# Designing a minibinder for adenylate cyclase

The target is adenylate cyclase from Gammaproteobacteria.

Target sequence: MSEHFVGKYEVELKFQVSDIAQLHKQLVRHKAIAFAVDNHEKDSYLEANGGDLAAKRISMVLREMNPSGIRLWIVKGPGSERCEATNIEDIDKVQSMLSTLGYQPAFTLEKRRSIYFVGKFHVTVDNLAGLGDFAEIAIMTDDASVLDNLKAECRDLADRLGLLAEQQESRSYRQLLGF

Starting binder: MLSEEEIEKIFDEFIKQQEKFIKYVDEDDWEKYKERQKEFSDFFYKFIKENGLSEFFLYILAFF

In silico complex, binder last:
Amino acid sequence: MSEHFVGKYEVELKFQVSDIAQLHKQLVRHKAIAFAVDNHEKDSYLEANGGDLAAKRISMVLREMNPSGIRLWIVKGPGSERCEATNIEDIDKVQSMLSTLGYQPAFTLEKRRSIYFVGKFHVTVDNLAGLGDFAEIAIMTDDASVLDNLKAECRDLADRLGLLAEQQESRSYRQLLGF
Amino acid sequence: MLSEEEIEKIFDEFIKQQEKFIKYVDEDDWEKYKERQKEFSDFFYKFIKENGLSEFFLYILAFF
Repeated sequence: MSEHFVGKYEVELKFQVSDIAQLHKQLVRHKAIAFAVDNHEKDSYLEANGGDLAAKRISMVLREMNPSGIRLWIVKGPGSERCEATNIEDIDKVQSMLSTLGYQPAFTLEKRRSIYFVGKFHVTVDNLAGLGDFAEIAIMTDDASVLDNLKAECRDLADRLGLLAEQQESRSYRQLLGF
Repeated sequence: MLSEEEIEKIFDEFIKQQEKFIKYVDEDDWEKYKERQKEFSDFFYKFIKENGLSEFFLYILAFF
């Protein structure tokens, strides 16, 4: 299994990007391998009456990707403890079944996402209408004892990519959009 | 159905093809890089979809 797809623990840093052209130049300079380029993600966030999922720190999402046609049912939470997803064949049918169970669409979040590998690190570059460009640097491990070291390595990579500490963003896209 | 080993070999070949191309890209030529890398990634995402491999790449595909 590629190191990019395994691990219990994740270190990640997110940044607002003011100079996308410079970031692109650095990605080419660093010989980034592309896993996704400008993949469109449309996320329909679902919620129960009274906000029960949000109260439990659970996000339930139906994600549709283009141009691939990949469709996922994603459940994240409680909090950061769990994230599960599965492929779905018929997104409209799944939404209809979830409506019968008491879950309705609450809001939609759309982005264009690119995902790169720079050595052992993941570098994600996102554009969201109304918010602009963002980058994330991430790495996974099974070994909790190295997490502080990996965070320092993520910072070093961010510096090489021109992603400055004052650009760092701690809010989720959901929070940034006011949802 | 492809075995986990076969999927990993296909992924490794996908990586190797990009590495061959990237070696010869001018480090300042984003448009040349993007054009080819989008072709590679669109092909691989279609391969994932057509072969039902979404859960094998779940972490990356389901990331918020």

Every structure and outcome here is a computed prediction, untested by experiment.

## 1. F14→Y/Q18→Y/I22→L

In binder helix 1, F14 rests on target F35, Q18 touches target I33 and hydrogen-bonds to the A34 backbone, and I22 meets target K31 and I33.

Predicted affinity falls, so the starting design remains the parent, the design on which swaps are made. Y14 takes over the backbone bond but leaves F35, Y18 still touches I33 and A34, and L22 keeps only K31. Thinner nonpolar packing may be the cost.

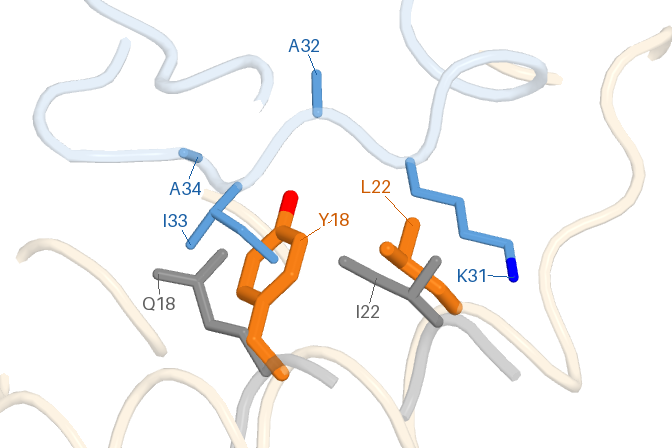
Q18→Y/I22→L near target K31, I33 and A34, with old side chains gray, new ones orange and target residues blue. The close-ups each come from a single predicted structure, whose polar contacts are dashed; the text follows the consensus of the predictions, so the two can differ.

## 2. F57→V/F64→H

F57 in binder helix 3 contacts target F5 and F35. The terminal F64 lies against target Y45, S59, V61, I74 and K76.

Predicted affinity falls sharply, and the parent stays. V57 only grazes F35, while H64 moves to target H122 and T124. Loosening both sites together may be too much for this parent.

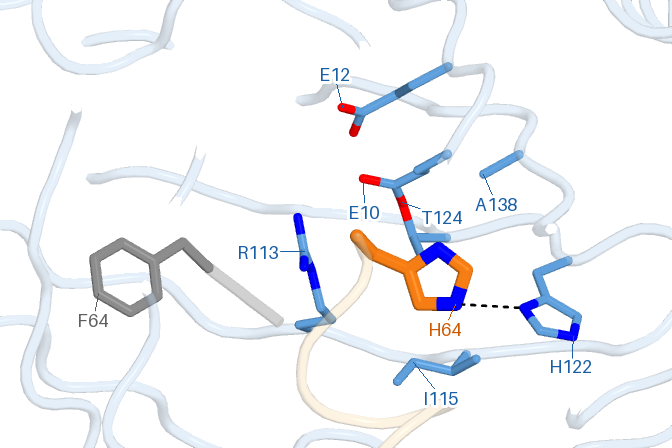
F64→H near target R113, H122 and T124, with the old binder overlaid on the new pose.

## 3. F14→M/W30→V

Binder F14 touches target F35, and W30 in helix 2 leans on target H24 and V28.

Predicted affinity holds level, and neither swap is kept. The binder shifts, with M14 reaching target F35 and F117, and V30 meeting H24 and K25. These nonpolar substitutes seem to make up for the lost rings.

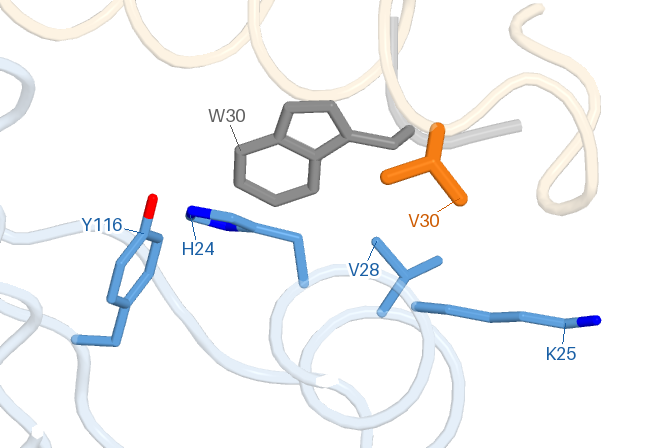
W30→V beside target H24, K25 and V28.

## 4. I22→L/Y45→L

Binder I22 contacts target K31 and I33. Binder Y45, in helix 2, spreads across target F35, A36, N39, S68 and I70.

Predicted affinity rises, and this mutant becomes the parent. L22 has no lasting contact, and L45 keeps F35 and A36. Binder S41 and L61 now reach F35, and binder D42 hydrogen-bonds to N39. The smaller leucine at 45 may let its neighbors settle closer, though neither swap is tested alone.

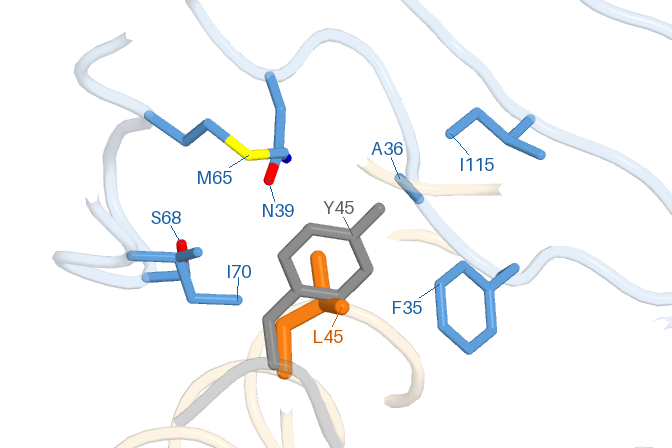
Y45→L among target F35, A36, N39 and I70.

## 5. E27→W/F57→W

Binder loop residue E27 touches target V28 and forms a salt bridge with K31, while binder F57 meets target F5 and F35.

The mutant is dropped after a steep fall in predicted affinity. W27 retains V28 but cannot form the salt bridge, and W57 contacts F35 and I70. Tryptophan may be too bulky at 57, although either swap could be responsible.

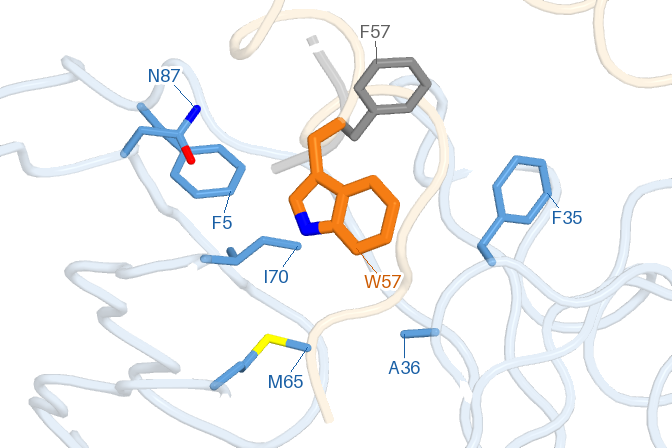
F57→W near target F5, F35 and I70.

## 6. I60→Q/L61→Y

In binder helix 3, I60 nestles among target F5, F35, I115, F117 and H122. L61 touches target F35, M65 and I70, and its backbone bonds to target R63.

Predicted affinity falls heavily, leaving the parent in place. The binder repositions: Q60 reaches only target V6, and Y61 lies on F35 and F117 without the backbone bond. A polar amide probably suits the largely hydrophobic pocket of I60 poorly.

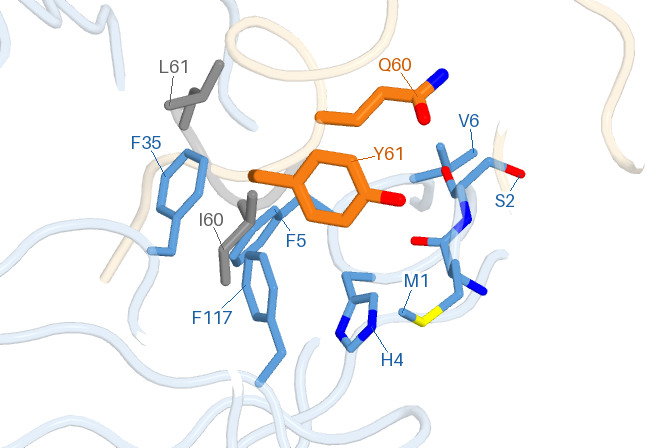
I60→Q/L61→Y near target V6, F35 and F117, with the old binder overlaid on the new pose.

## 7. E4→S/E55→D

Binder E4 in helix 1 just brushes target M1, as E55 in helix 3 does target N87.

Predicted affinity is essentially unchanged, and the parent stays. S4 makes no stable contact, while D55 hydrogen-bonds to N87. A bond at the rim probably adds little because water competes for it.

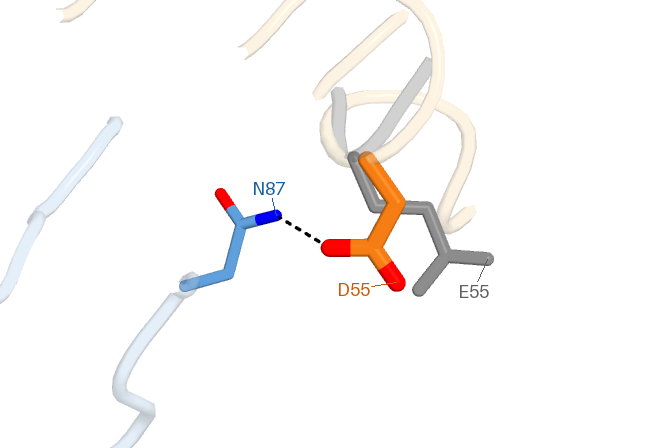
E55→D beside target N87.

## 8. I15→M/F64→L

I15 in binder helix 1 touches target I33. Binder F64 covers the target patch around V61, and its backbone bonds to target R113.

Neither swap is kept, as predicted affinity stays level. M15 adds target F117. L64 loses target Y45 and S59 but keeps V61, I74, K76 and the backbone bond, suggesting that the ring is dispensable.

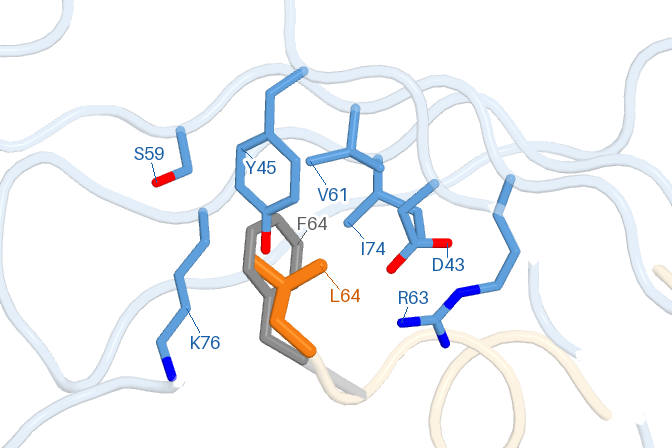
F64→L near target V61, I74 and K76.

## 9. E55→A/L58→M

In binder helix 3, E55 skims target N87 and L58 rests on target T86.

Predicted affinity falls a long way, and the mutant is discarded. Neither new residue holds a contact, and binder E8, Q18 and E27 lose packing elsewhere. Such small local contacts do not readily explain so large a drop.

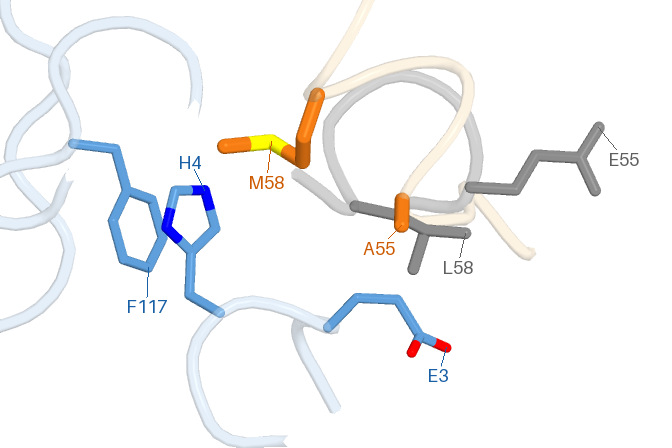
E55→A/L58→M with target E3, H4 and F117, the old binder overlaid on the new pose.

## 10. E19→Q/S54→V/F63→R

Binder E19 in helix 1 touches target I33, and S54 in helix 3 hydrogen-bonds to target N87. In the binder's tail, F63 lies against target E10 and E12, its backbone bonded to target R63 and R113.

Predicted affinity rises, making this the new parent. Q19 keeps I33, and V54 packs against target I70 and N87. Binder R63 retains the backbone bonds and forms salt bridges with target E10, E12 and E136. Arginine suits that acidic cluster, but the gain could equally come from the other swaps.

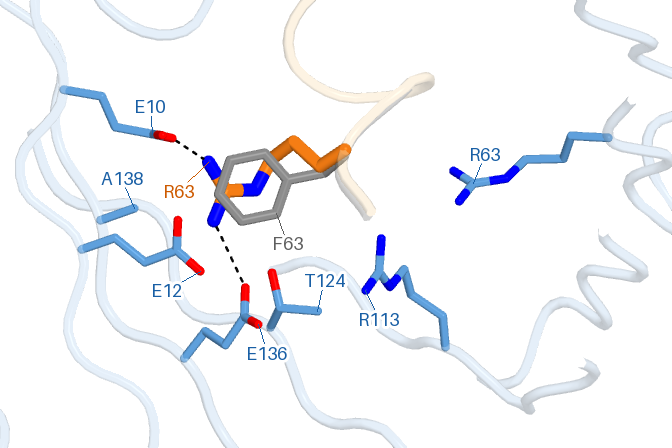
F63→R facing target E10, E12 and E136.

## 11. F57→V/F64→H

This pair returns on the current parent, where binder F57 touches target F35 and F64 covers target Y45, S59, V61, I74 and K76.

This time predicted affinity hardly moves, and the parent is retained. V57 reaches target F5 and F35, while H64 stays by K76 and keeps its backbone bond to target R113. The swaps adopted since mutant 2 apparently make the binder more tolerant, perhaps by steadying its tail.

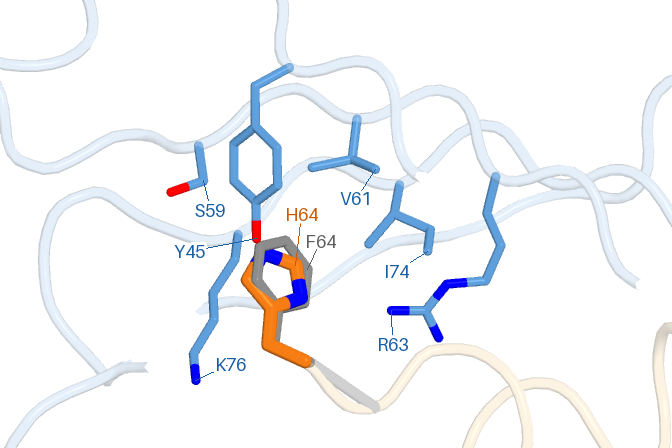
F64→H near target V61, I74 and K76.

## 12. Q18→F/F57→W/L61→Y

Binder Q18 hydrogen-bonds to the backbone of target A34. Binder F57 and L61 share target F35, and L61 also touches target M65 and bonds to target R63.

A large fall in predicted affinity rules the mutant out. F18 cannot make the A34 bond, and W57 spreads onto target M65 and I70. Y61 hydrogen-bonds to target N39 and E41 but gives up F35 and R63. Crowding is plausible, since binder F11 and S41 also lose F35.

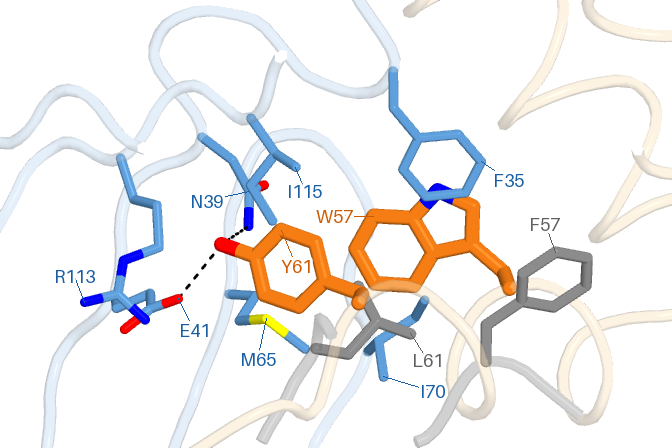
F57→W/L61→Y around target F35, N39, E41 and M65.

## 13. E4→K/F64→H

Binder E4 has no stable target contact, while F64 occupies the target patch around V61 and K76.

Predicted affinity is about the same, so the parent stands. K4 remains free, and H64 again keeps only target K76 and the R113 backbone bond. Here the main chain at 64 seems to matter more than its side chain.

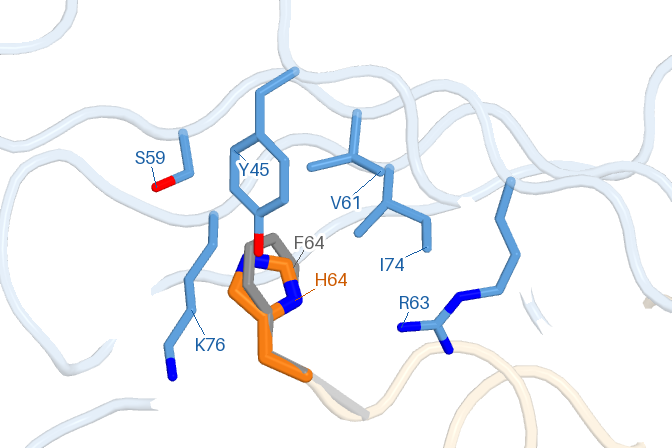
F64→H beside target Y45, V61 and K76.

## 14. I15→V/K34→I

Binder I15 touches target I33. K34 in binder helix 2 lies along target H24 and V37 and forms a salt bridge with D38.

With predicted affinity steady, the parent carries on. V15 keeps I33, and I34 meets target H24, V28 and Y116. Nonpolar packing may offset the lost salt bridge.

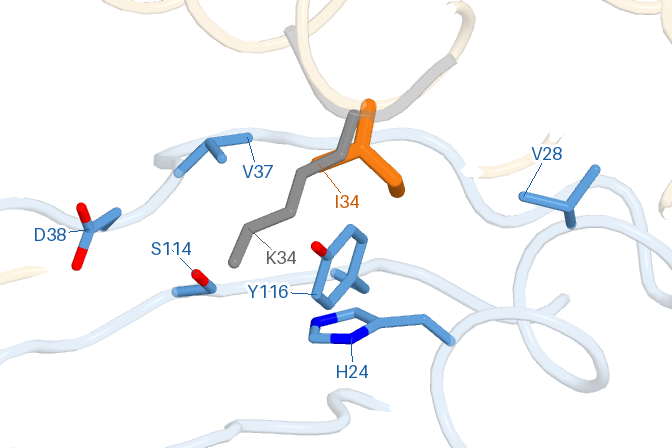
K34→I near target H24, V28, D38 and Y116.

## 15. L58→W/R63→E

Binder L58 sits on target A85 and T86, and binder R63 pairs with target E10, E12 and E136.

Predicted affinity shows no real change, and the swaps are set aside. W58 lies along target C83, E84 and A85. E63 loses the salt bridges but keeps both backbone bonds and hydrogen-bonds to target H122. Unless W58 compensates, positive charge at 63 matters less than the contacts suggest.

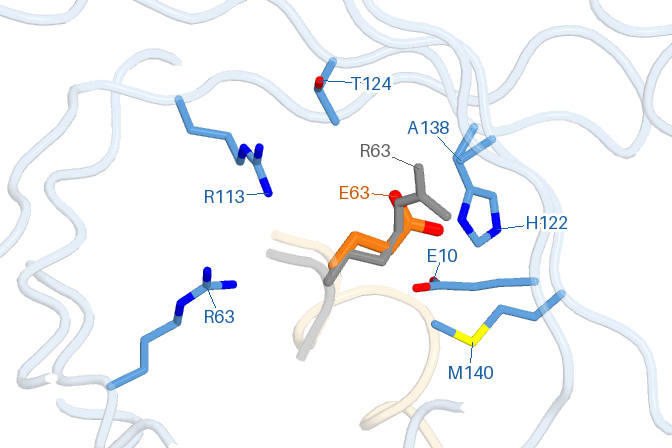
R63→E near target E10, R113 and H122.

## 16. S41→F/L58→W

S41 in binder helix 2 fits against target F35 and A36, and L58 touches target A85 and T86.

Predicted affinity falls steeply, and the parent is kept. The binder shifts, F41 leaves F35 for target N39, P67 and S68, and W58 moves toward target I70 and L72. Since mutant 15 tolerates W58, the likelier cause is a large ring in serine's small space.

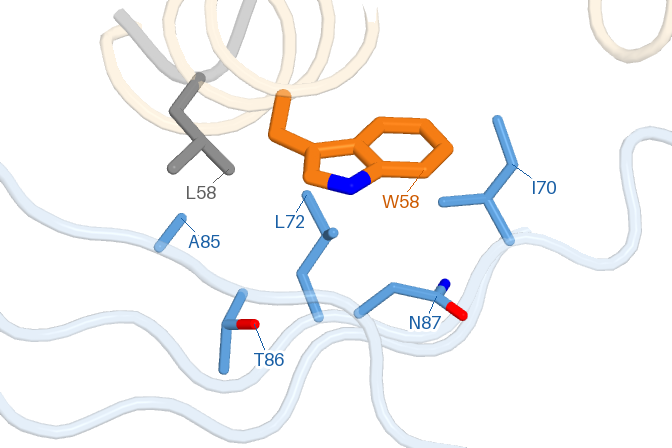
L58→W near target I70, L72, T86 and N87.

## 17. K34→M/I60→K/L61→M

Binder K34 pairs with target D38, and I60 sits among target F5, F35, I115 and H122. Binder L61 touches target F35 and M65 and bonds to target R63.

Predicted affinity falls, so the parent stays. M34 trades its salt bridge for target Y116, K60 touches only target F35 and F117, and M61 loses the backbone bond. Because mutant 14 tolerates a nonpolar residue at 34, suspicion rests on 60 and 61, especially on a charge entering a hydrophobic pocket.

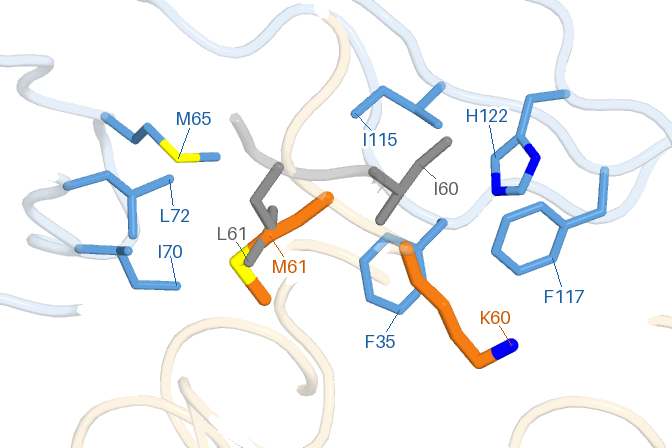
I60→K/L61→M near target F35, I115 and F117.

## What the target wants

The best design is mutant 10, which carries E19→Q/I22→L/Y45→L/S54→V/F63→R and has a confidently predicted interface.

Final binder: MLSEEEIEKIFDEFIKQQQKFLKYVDEDDWEKYKERQKEFSDFFLKFIKENGLVEFFLYILARF

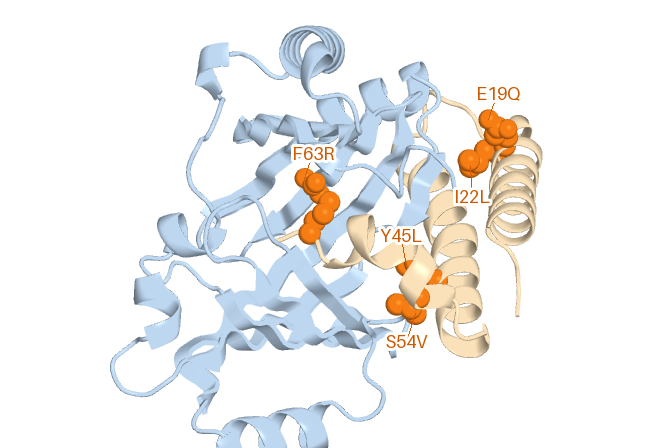
The final complex, with the target pale blue, the binder pale orange and changed side chains as orange spheres.

The predictions favor close nonpolar packing around target F35, supplied by binder F11, F44, L45, I48, F57, I60 and L61. They favor isoleucine at 60 and leucine at 61, though these are only changed in combination, and a small residue at 41. Binder Q18, Q37 and K38 add hydrogen bonds to the nearby target backbone.

The binder's tail appears to need its backbone bonds to target R63 and R113 more than any particular side chain. Arginine at 63 complements the acidic cluster, yet glutamate is tolerated alongside W58, and 64 can accept leucine or, in the final background, histidine. Binder positions 4, 15 and 34 are also permissive.

The changes to avoid are those found only in mutants with lower predicted affinity, chiefly tryptophan at 57, polar or charged residues at 60, tyrosine at 61, phenylalanine at 41 and aromatic rings at 18. The pair E55→A/L58→M is also disfavored, for unclear reasons.